Designing a nanobody against thiamine biosynthesis protein S

The target was thiamine biosynthesis protein S from Chrysochromulina, possibly a single domain of it.

Target sequence: MQKQLKILKINGFKCFFQEPFSVLELTNYMGFNKNVIVVDYNGYILEVTSWPKTFLKHNDCLEILSMAGGG

Starting nanobody, numbered sequentially along the chain: QVQLVESGGGLVQAGGSLRLSCAASGIFSRIKAIAWYRQDPGKQRALVARIRSSGSTDYDDSVKGRFTISRDNAKNTVHLQMNSLKPEDTAVYYCNAEFPRIKMEYWGQGTQVTVSS

Modelled complex:
């Protein structure tokens, strides 16, 4: 059975997905270093404890921000 | 912000070798699959080689036996060893992180490989 195609923006890049993803699943799947990033979900900083409970929807926007400052 | 950086291109005589590198930015801890593509002027990017987190690889027929893709998980880098280079291998080479379940549109500047006869 074909799943409906959904659009997500990550750091301004258009992405296409069909399967359900939580923010936790997405960050694990894409290999983001969770210890050094902050996730801005649709304009709001998403606390790590909320990542497994936050499921991506059509037209969601994520900004993956580095916590590490340059030296 | 750049997520993947290609390096190692250059000018080499036919029969020579080059080693390309693809380094992930600090926001990635491990990328599941990396592929190298090359682009001839006026053409679309074409797959050269792919390596998955499992270690499995794919090669385009034109490079089998000459090119070897490998990954260094400790350095979060992928390499393309190009041996027995031919003038036909002249192209801009790009690396790309592949996410089969989420297709992302991102391409860097690439690295130029020029093989003189």
């Amino acid at each position: 059975m074909q799943k409906q195609l959904k659009i997500l923006k990550i750091n301004g890049f258009k992405c296409f997905f069909q399967e359900p993803f939580s923010v936790l699943e997405l960050t694990n799947y894409m290999g983001f270093n969770k210890n050094v990033i902050v996730v801005d979900y649709n304009g709001y900083i998403l606390e790590v404890t909320s990542w497994p409970k936050t499921f991506l929807k059509h037209n969601d926007c994520l900004e993956i921000l580095s916590m590490a400052g340059g030296g | 912000q750049v997520q993947l950086v290609e390096s190692g291109g250059g000018l080499v005589q036919a029969g020579g070798s080059l080693r390309l590198s693809c380094a992930a930015s600090g926001i990635f801890s491990r990328i599941k699959a990396i592929a190298w593509y090359r682009q001839d002027p006026g053409k679309q990017r074409a797959l050269v080689a792919r390596i998955r987190s499992s270690g499995s690889t794919d090669y385009d027929d034109s490079v089998k036996g000459r090119f070897t893709i490998s990954r260094d998980n400790a350095k979060n880098t992928v390499h393309l060893q190009m041996n027995s280079l031919k003038p036909e291998d002249t192209a801009v080479y790009y690396c790309n992180a592949e996410f089969p379940r989420i297709k992302m549109e991102y391409w860097g500047q690439g690295t130029q490989v020029t093989v003189s006869s």

All structures and outcomes here came from computational prediction, and none was tested in the laboratory.

The first design, E105Q in the binder's CDR3, was strongly disfavored by the calculation. E105 had made a backbone hydrogen bond with target K14, whereas the glutamine variant could not be placed reliably on the target. Glutamine offers the same backbone groups, so that contact did not explain the result, although losing the negative charge may have mattered. The starting nanobody remained the running best.

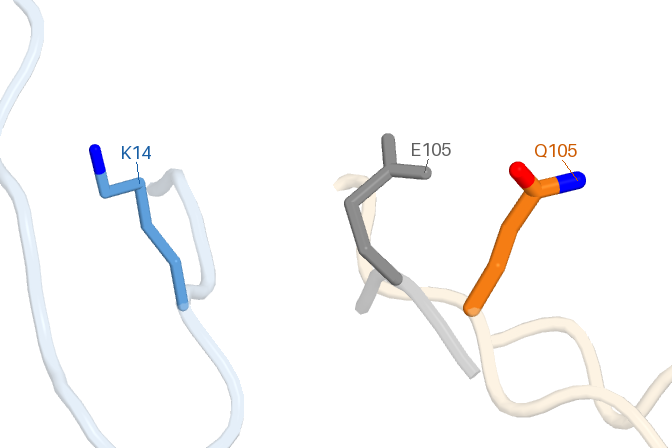
E105Q near target K14, overlaid on the earlier pose, with the old side chain gray, the new one orange and target residues blue. These views use one predicted model apiece and draw its polar contacts as dashes; the description keeps to bonds found in a majority of the models.

With S29A in CDR1, predicted affinity was lower. The serine had hydrogen-bonded to the backbone of target G31 through both its main chain and its side chain, and had rested against target N33. Alanine kept no persistent contact, and a new one between binder M104 and target F13 did not compensate. The hydroxyl probably helped fasten CDR1 to this target loop, so serine stayed.

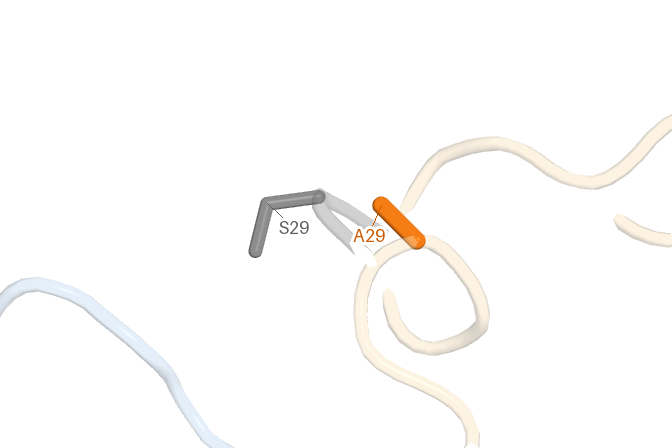
S29A, with the old binder overlaid on the new pose and no target residue near enough to draw.

F99M in CDR3 was predicted to diminish binding sharply. F99 had lain against Y29 and M30 on a target helix, and with methionine the model found no dependable binding mode. Methionine is hydrophobic too, but a flexible chain presumably could not replace a flat, rigid ring at this spot.

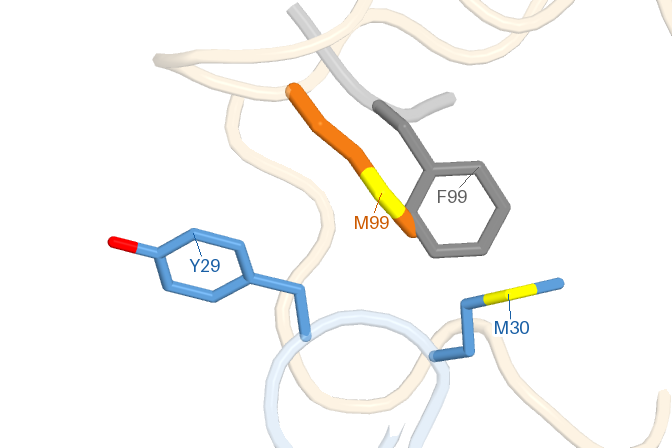
F99M beside target Y29 and M30.

The modelled interface deteriorated greatly with I27V + R30V + F99I + Y106I. In CDR1, I27 had touched target F32 and I37 and made a backbone hydrogen bond with target N33, while R30 had bonded backbone to backbone with target G31. In CDR3, F99 had covered the target helix and Y106 had met target F13. Each new side chain was smaller and branched close to the backbone, and the resulting complex was uncertain. No single substitution could be blamed.

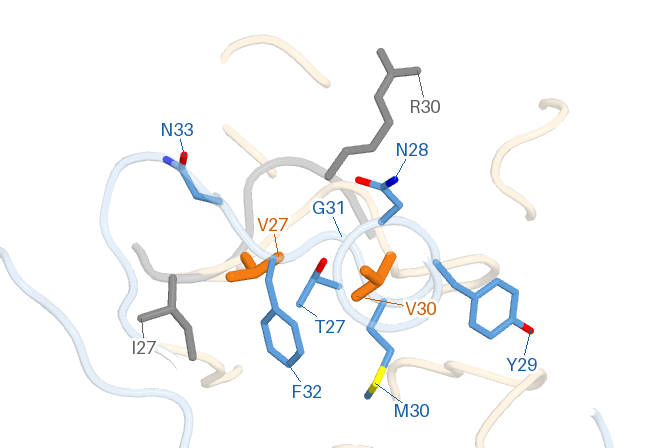
I27V and R30V overlaid on the earlier pose, near target T27 through N33.

I27S + F28L + S29Q + Y106W gave a far lower predicted affinity, with no trustworthy placement of the binder. This design removed the hydrophobic side chain facing target F32 and I37, the ring that had contacted target M30 and F32, and the small hydroxyl beside target G31. It also enlarged the ring next to target F13. Disturbing so much of CDR1 plausibly loosened its hold, though the effects could not be separated.

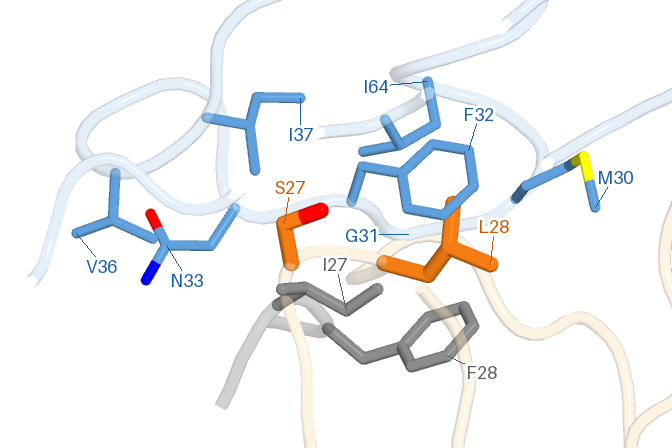
I27S and F28L overlaid on the earlier pose, with target residues including M30, F32 and I37.

The calculation heavily disfavored F99L + R101K + I102S + Y106E, all in CDR3. R101 had formed a salt bridge with target E19, leaned on target F21 and Y29, and hydrogen-bonded to Y29 through its backbone. I102 had nestled among target C15, F21 and L26. The variant had no well-defined position on the target. Lysine kept the charge but lacked arginine's flat guanidinium group, and the other substitutions stripped rings or nonpolar surface from a largely hydrophobic interface, a likely combined cause.

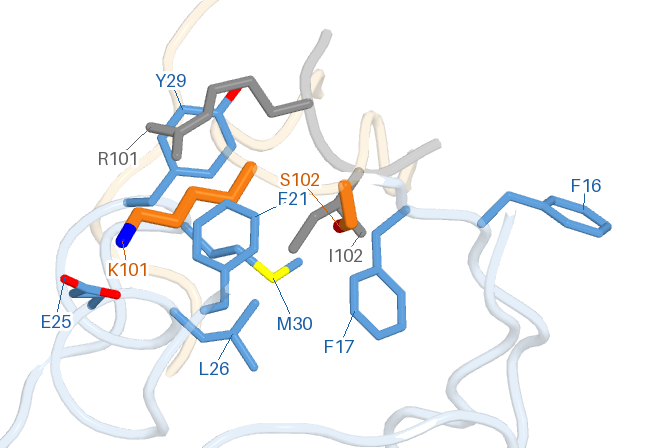
I102S and R101K overlaid on the earlier pose, with target residues including F21, L26 and Y29.

F28L, this time alone, was predicted to diminish binding. The binder stayed in place, but where phenylalanine had reached both M30 and F32 of the target, leucine reached only F32. A broad aromatic ring apparently suited this surface better than a smaller aliphatic group.

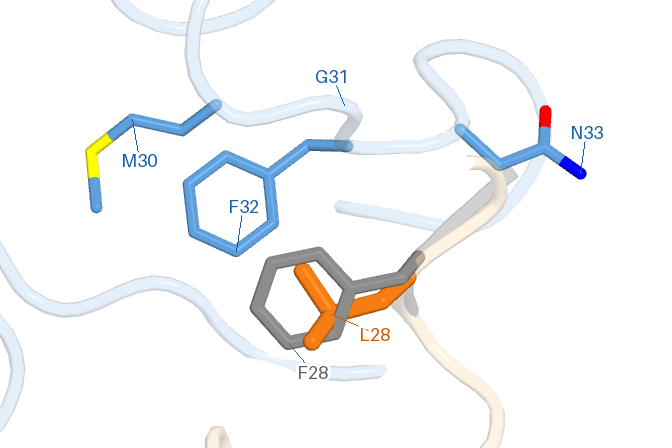
F28L beside target M30, G31, F32 and N33.

For F99R, predicted affinity fell steeply. The contacts of F99 with target Y29 and M30 gave way to a complex that the model could not settle. Arginine can stack on aromatic rings, but here it brought charge and flexibility to a nonpolar patch. As with methionine, the missing phenyl ring was a likely cause.

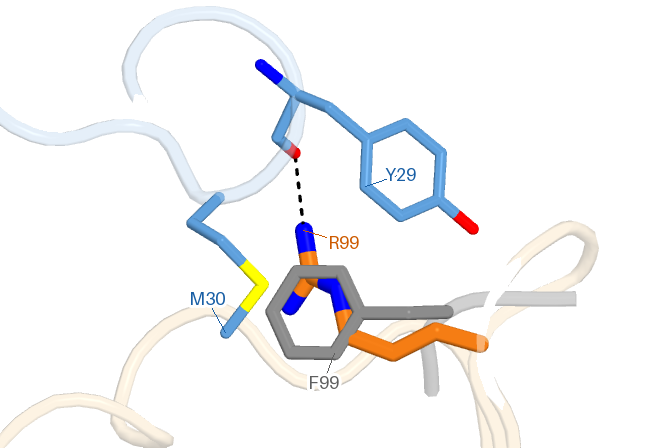
F99R beside target Y29 and M30.

P100D made the modelled interface deteriorate severely, leaving no credible binding mode. The proline had only grazed target Y29, so lost contact explained little. Proline restricts the backbone, and it may have held CDR3 in a shape that presented the neighboring F99, R101 and I102. The added negative charge could also have contributed. The running best was still the starting nanobody.

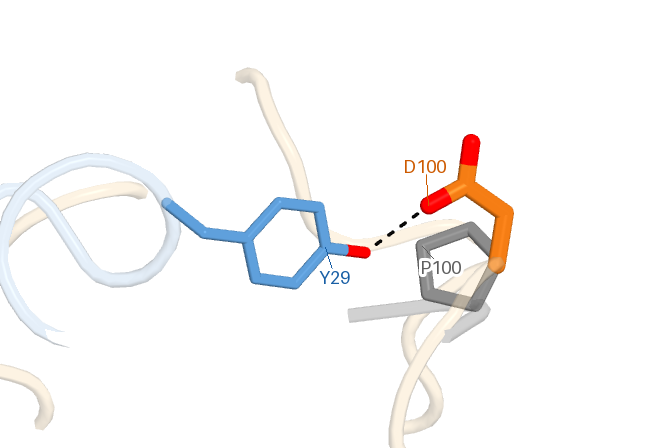
P100D near target Y29.

F28Y + D58N + K103N + Y106F was favored by the calculation. Y28 kept an aromatic ring on target F32, though it missed target M30 in this model, and position 58 in CDR2 made no lasting contact before or after. N103 rested against target F16, where K103 had made a backbone hydrogen bond, and binder I102 now bonded to the F16 backbone and also touched target M30. F106, lacking tyrosine's hydroxyl, contacted target M30 as well as F13. Binder M104 gained target F13, while binder E105 lost its bond to target K14. CDR3 seemed to have resettled with more hydrophobic contact, but no one substitution could take the credit. All four were carried forward in the new running best.

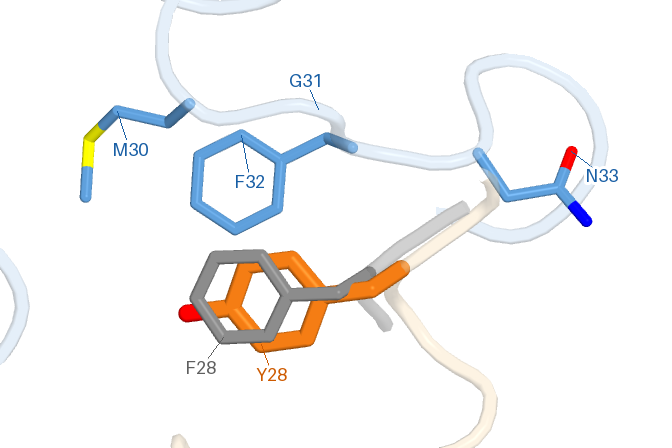
F28Y beside target M30, G31, F32 and N33.

On this background, Y28H was predicted to diminish binding drastically. Y28 had sat against target F32, but the histidine variant found no reliable fit. Histidine is aromatic, yet smaller and more polar than tyrosine. Together with the leucine result, this suggested that the position needed a large, mostly nonpolar ring.

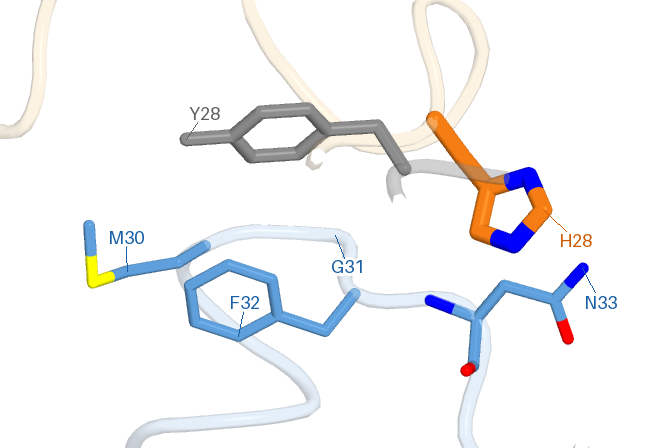
Y28H overlaid on the earlier pose, near target M30 through N33.

With F99I, the modelled interface deteriorated badly. The phenyl ring again left target Y29 and M30, and the binder's placement again became uncertain. Isoleucine is strongly hydrophobic, so greasiness alone appeared insufficient. Like methionine and arginine, it could not offer a benzene ring to the helix, and F99 was retained.

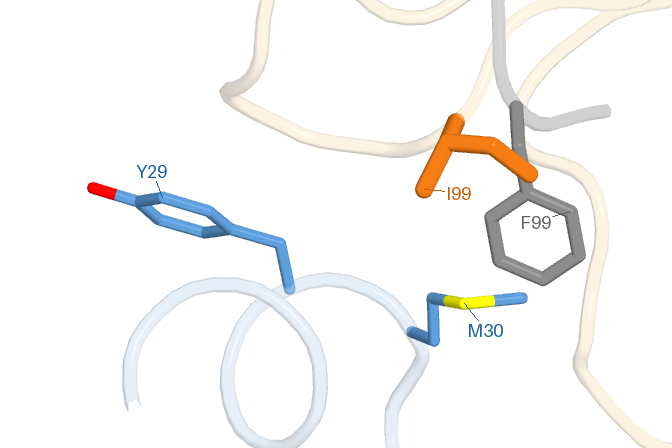
F99I beside target Y29 and M30.

M104L in CDR3 was predicted to boost binding. In the running best, methionine had touched I10, F13 and C15 on the target's strands, and leucine kept F13 and C15. The gain therefore did not come from additional partners. Leucine is compact and less flexible, and may have fitted the hydrophobic surface with less loss of freedom. This design became the running best.

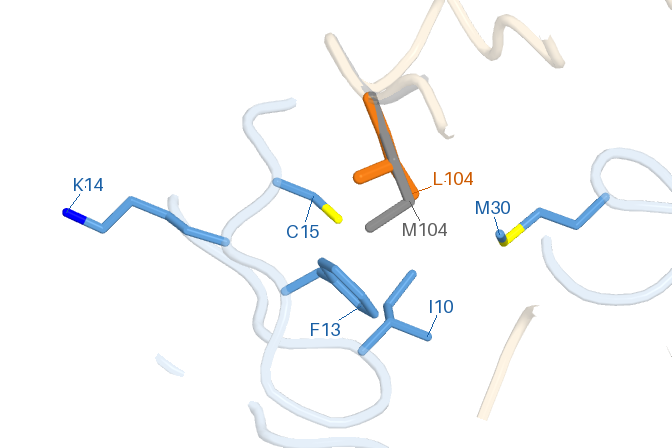
M104L among target I10, F13, K14, C15 and M30.

Predicted affinity was much lower for Y28F + S29N + S53T + F106Y, and the model could not position the binder with any assurance. In the running best, Y28 had contacted target M30 and F32, S29 had bonded to target G31, F106 had touched target F13, and S53 in CDR2 had had no regular partner. Two substitutions restored starting residues that had been compatible with a defined complex. That made S29N a reasonable suspect, since asparagine, like alanine, lacks the serine hydroxyl, but this design did not isolate it.

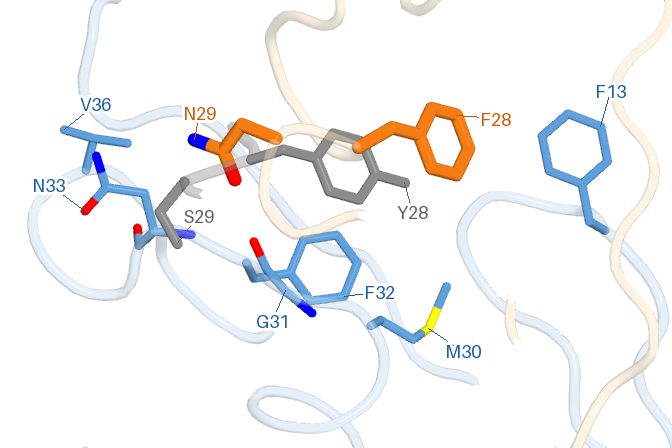
Y28F and S29N overlaid on the earlier pose, with target residues including M30, G31 and F32.

A33E in CDR1 improved the modelled interface. Neither alanine nor glutamate made a consistent contact with the target, so the contacts offered no explanation. An indirect effect on loop shape or charge balance was possible. The substitution was added to the running best.

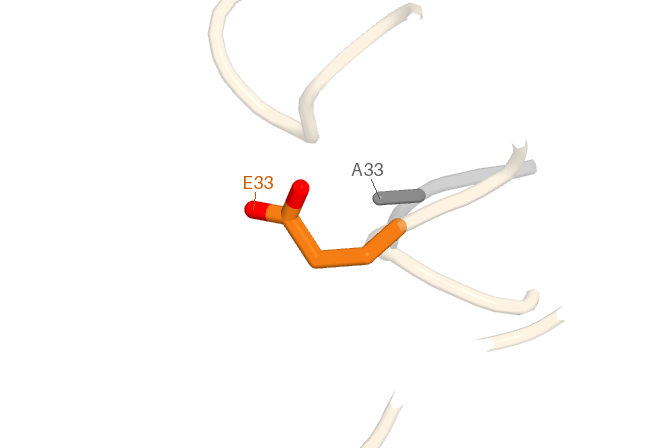
A33E, with no target residue near enough to draw.

R30Y in CDR1 was disfavored by the calculation. Tyrosine preserved the backbone hydrogen bond that arginine had made with target G31, and its ring gained no new partner. The unchanged contacts did not account for the decline, and arginine was kept.

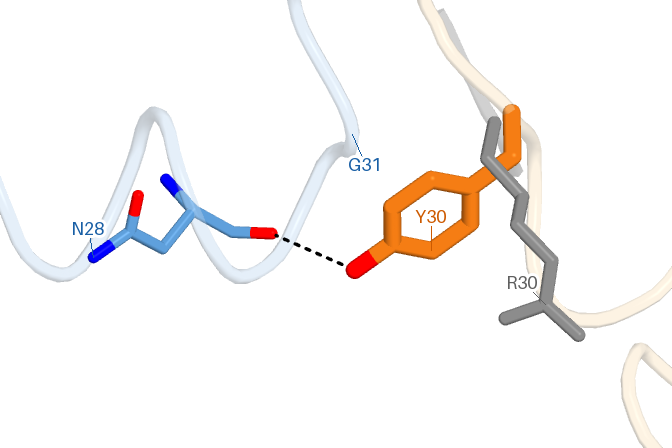
R30Y near target N28 and G31.

The overall best design carried F28Y + A33E + D58N + K103N + M104L + Y106F. Its predicted affinity was far higher than that of the starting nanobody, and its interface was modelled with confidence.

Final nanobody sequence: QVQLVESGGGLVQAGGSLRLSCAASGIYSRIKEIAWYRQDPGKQRALVARIRSSGSTNYDDSVKGRFTISRDNAKNTVHLQMNSLKPEDTAVYYCNAEFPRINLEFWGQGTQVTVSS

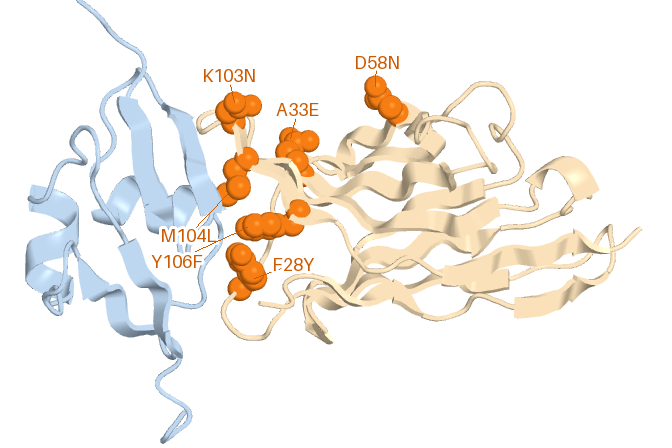
The whole final complex, with the target pale blue, the binder pale orange and the side chains that differ from the start as orange spheres.

Overall, the predictions favored a binder that covered this target's hydrophobic surface with CDR3 and hydrogen-bonded to its G31 to N33 loop with CDR1. In CDR1, they favored a large aromatic ring at position 28 against target F32, serine at 29 beside target G31, and arginine over tyrosine at 30. In CDR3, they favored phenylalanine at 99 on target Y29 and M30, proline at 100, and leucine over methionine at 104 near target C15. Glutamate was preferred at 33 and 105, for reasons the contacts did not reveal.

Other binder residues in the final interface were changed only in groups, so their requirements were less certain. These were the aliphatic I27 on target F32 and I37, R101 along target F21 and Y29, the aliphatic I102 among target C15, F21, L26 and M30, N103 against target F16, and the aromatic F106 on target F13. The salt bridge to target E19 and the backbone bond to target K14 were absent from the final model and appeared dispensable. The calculations argued against replacing the ring at binder position 99, putting a smaller side chain at 28, removing the hydroxyl at 29, or exchanging the proline at 100 for aspartate.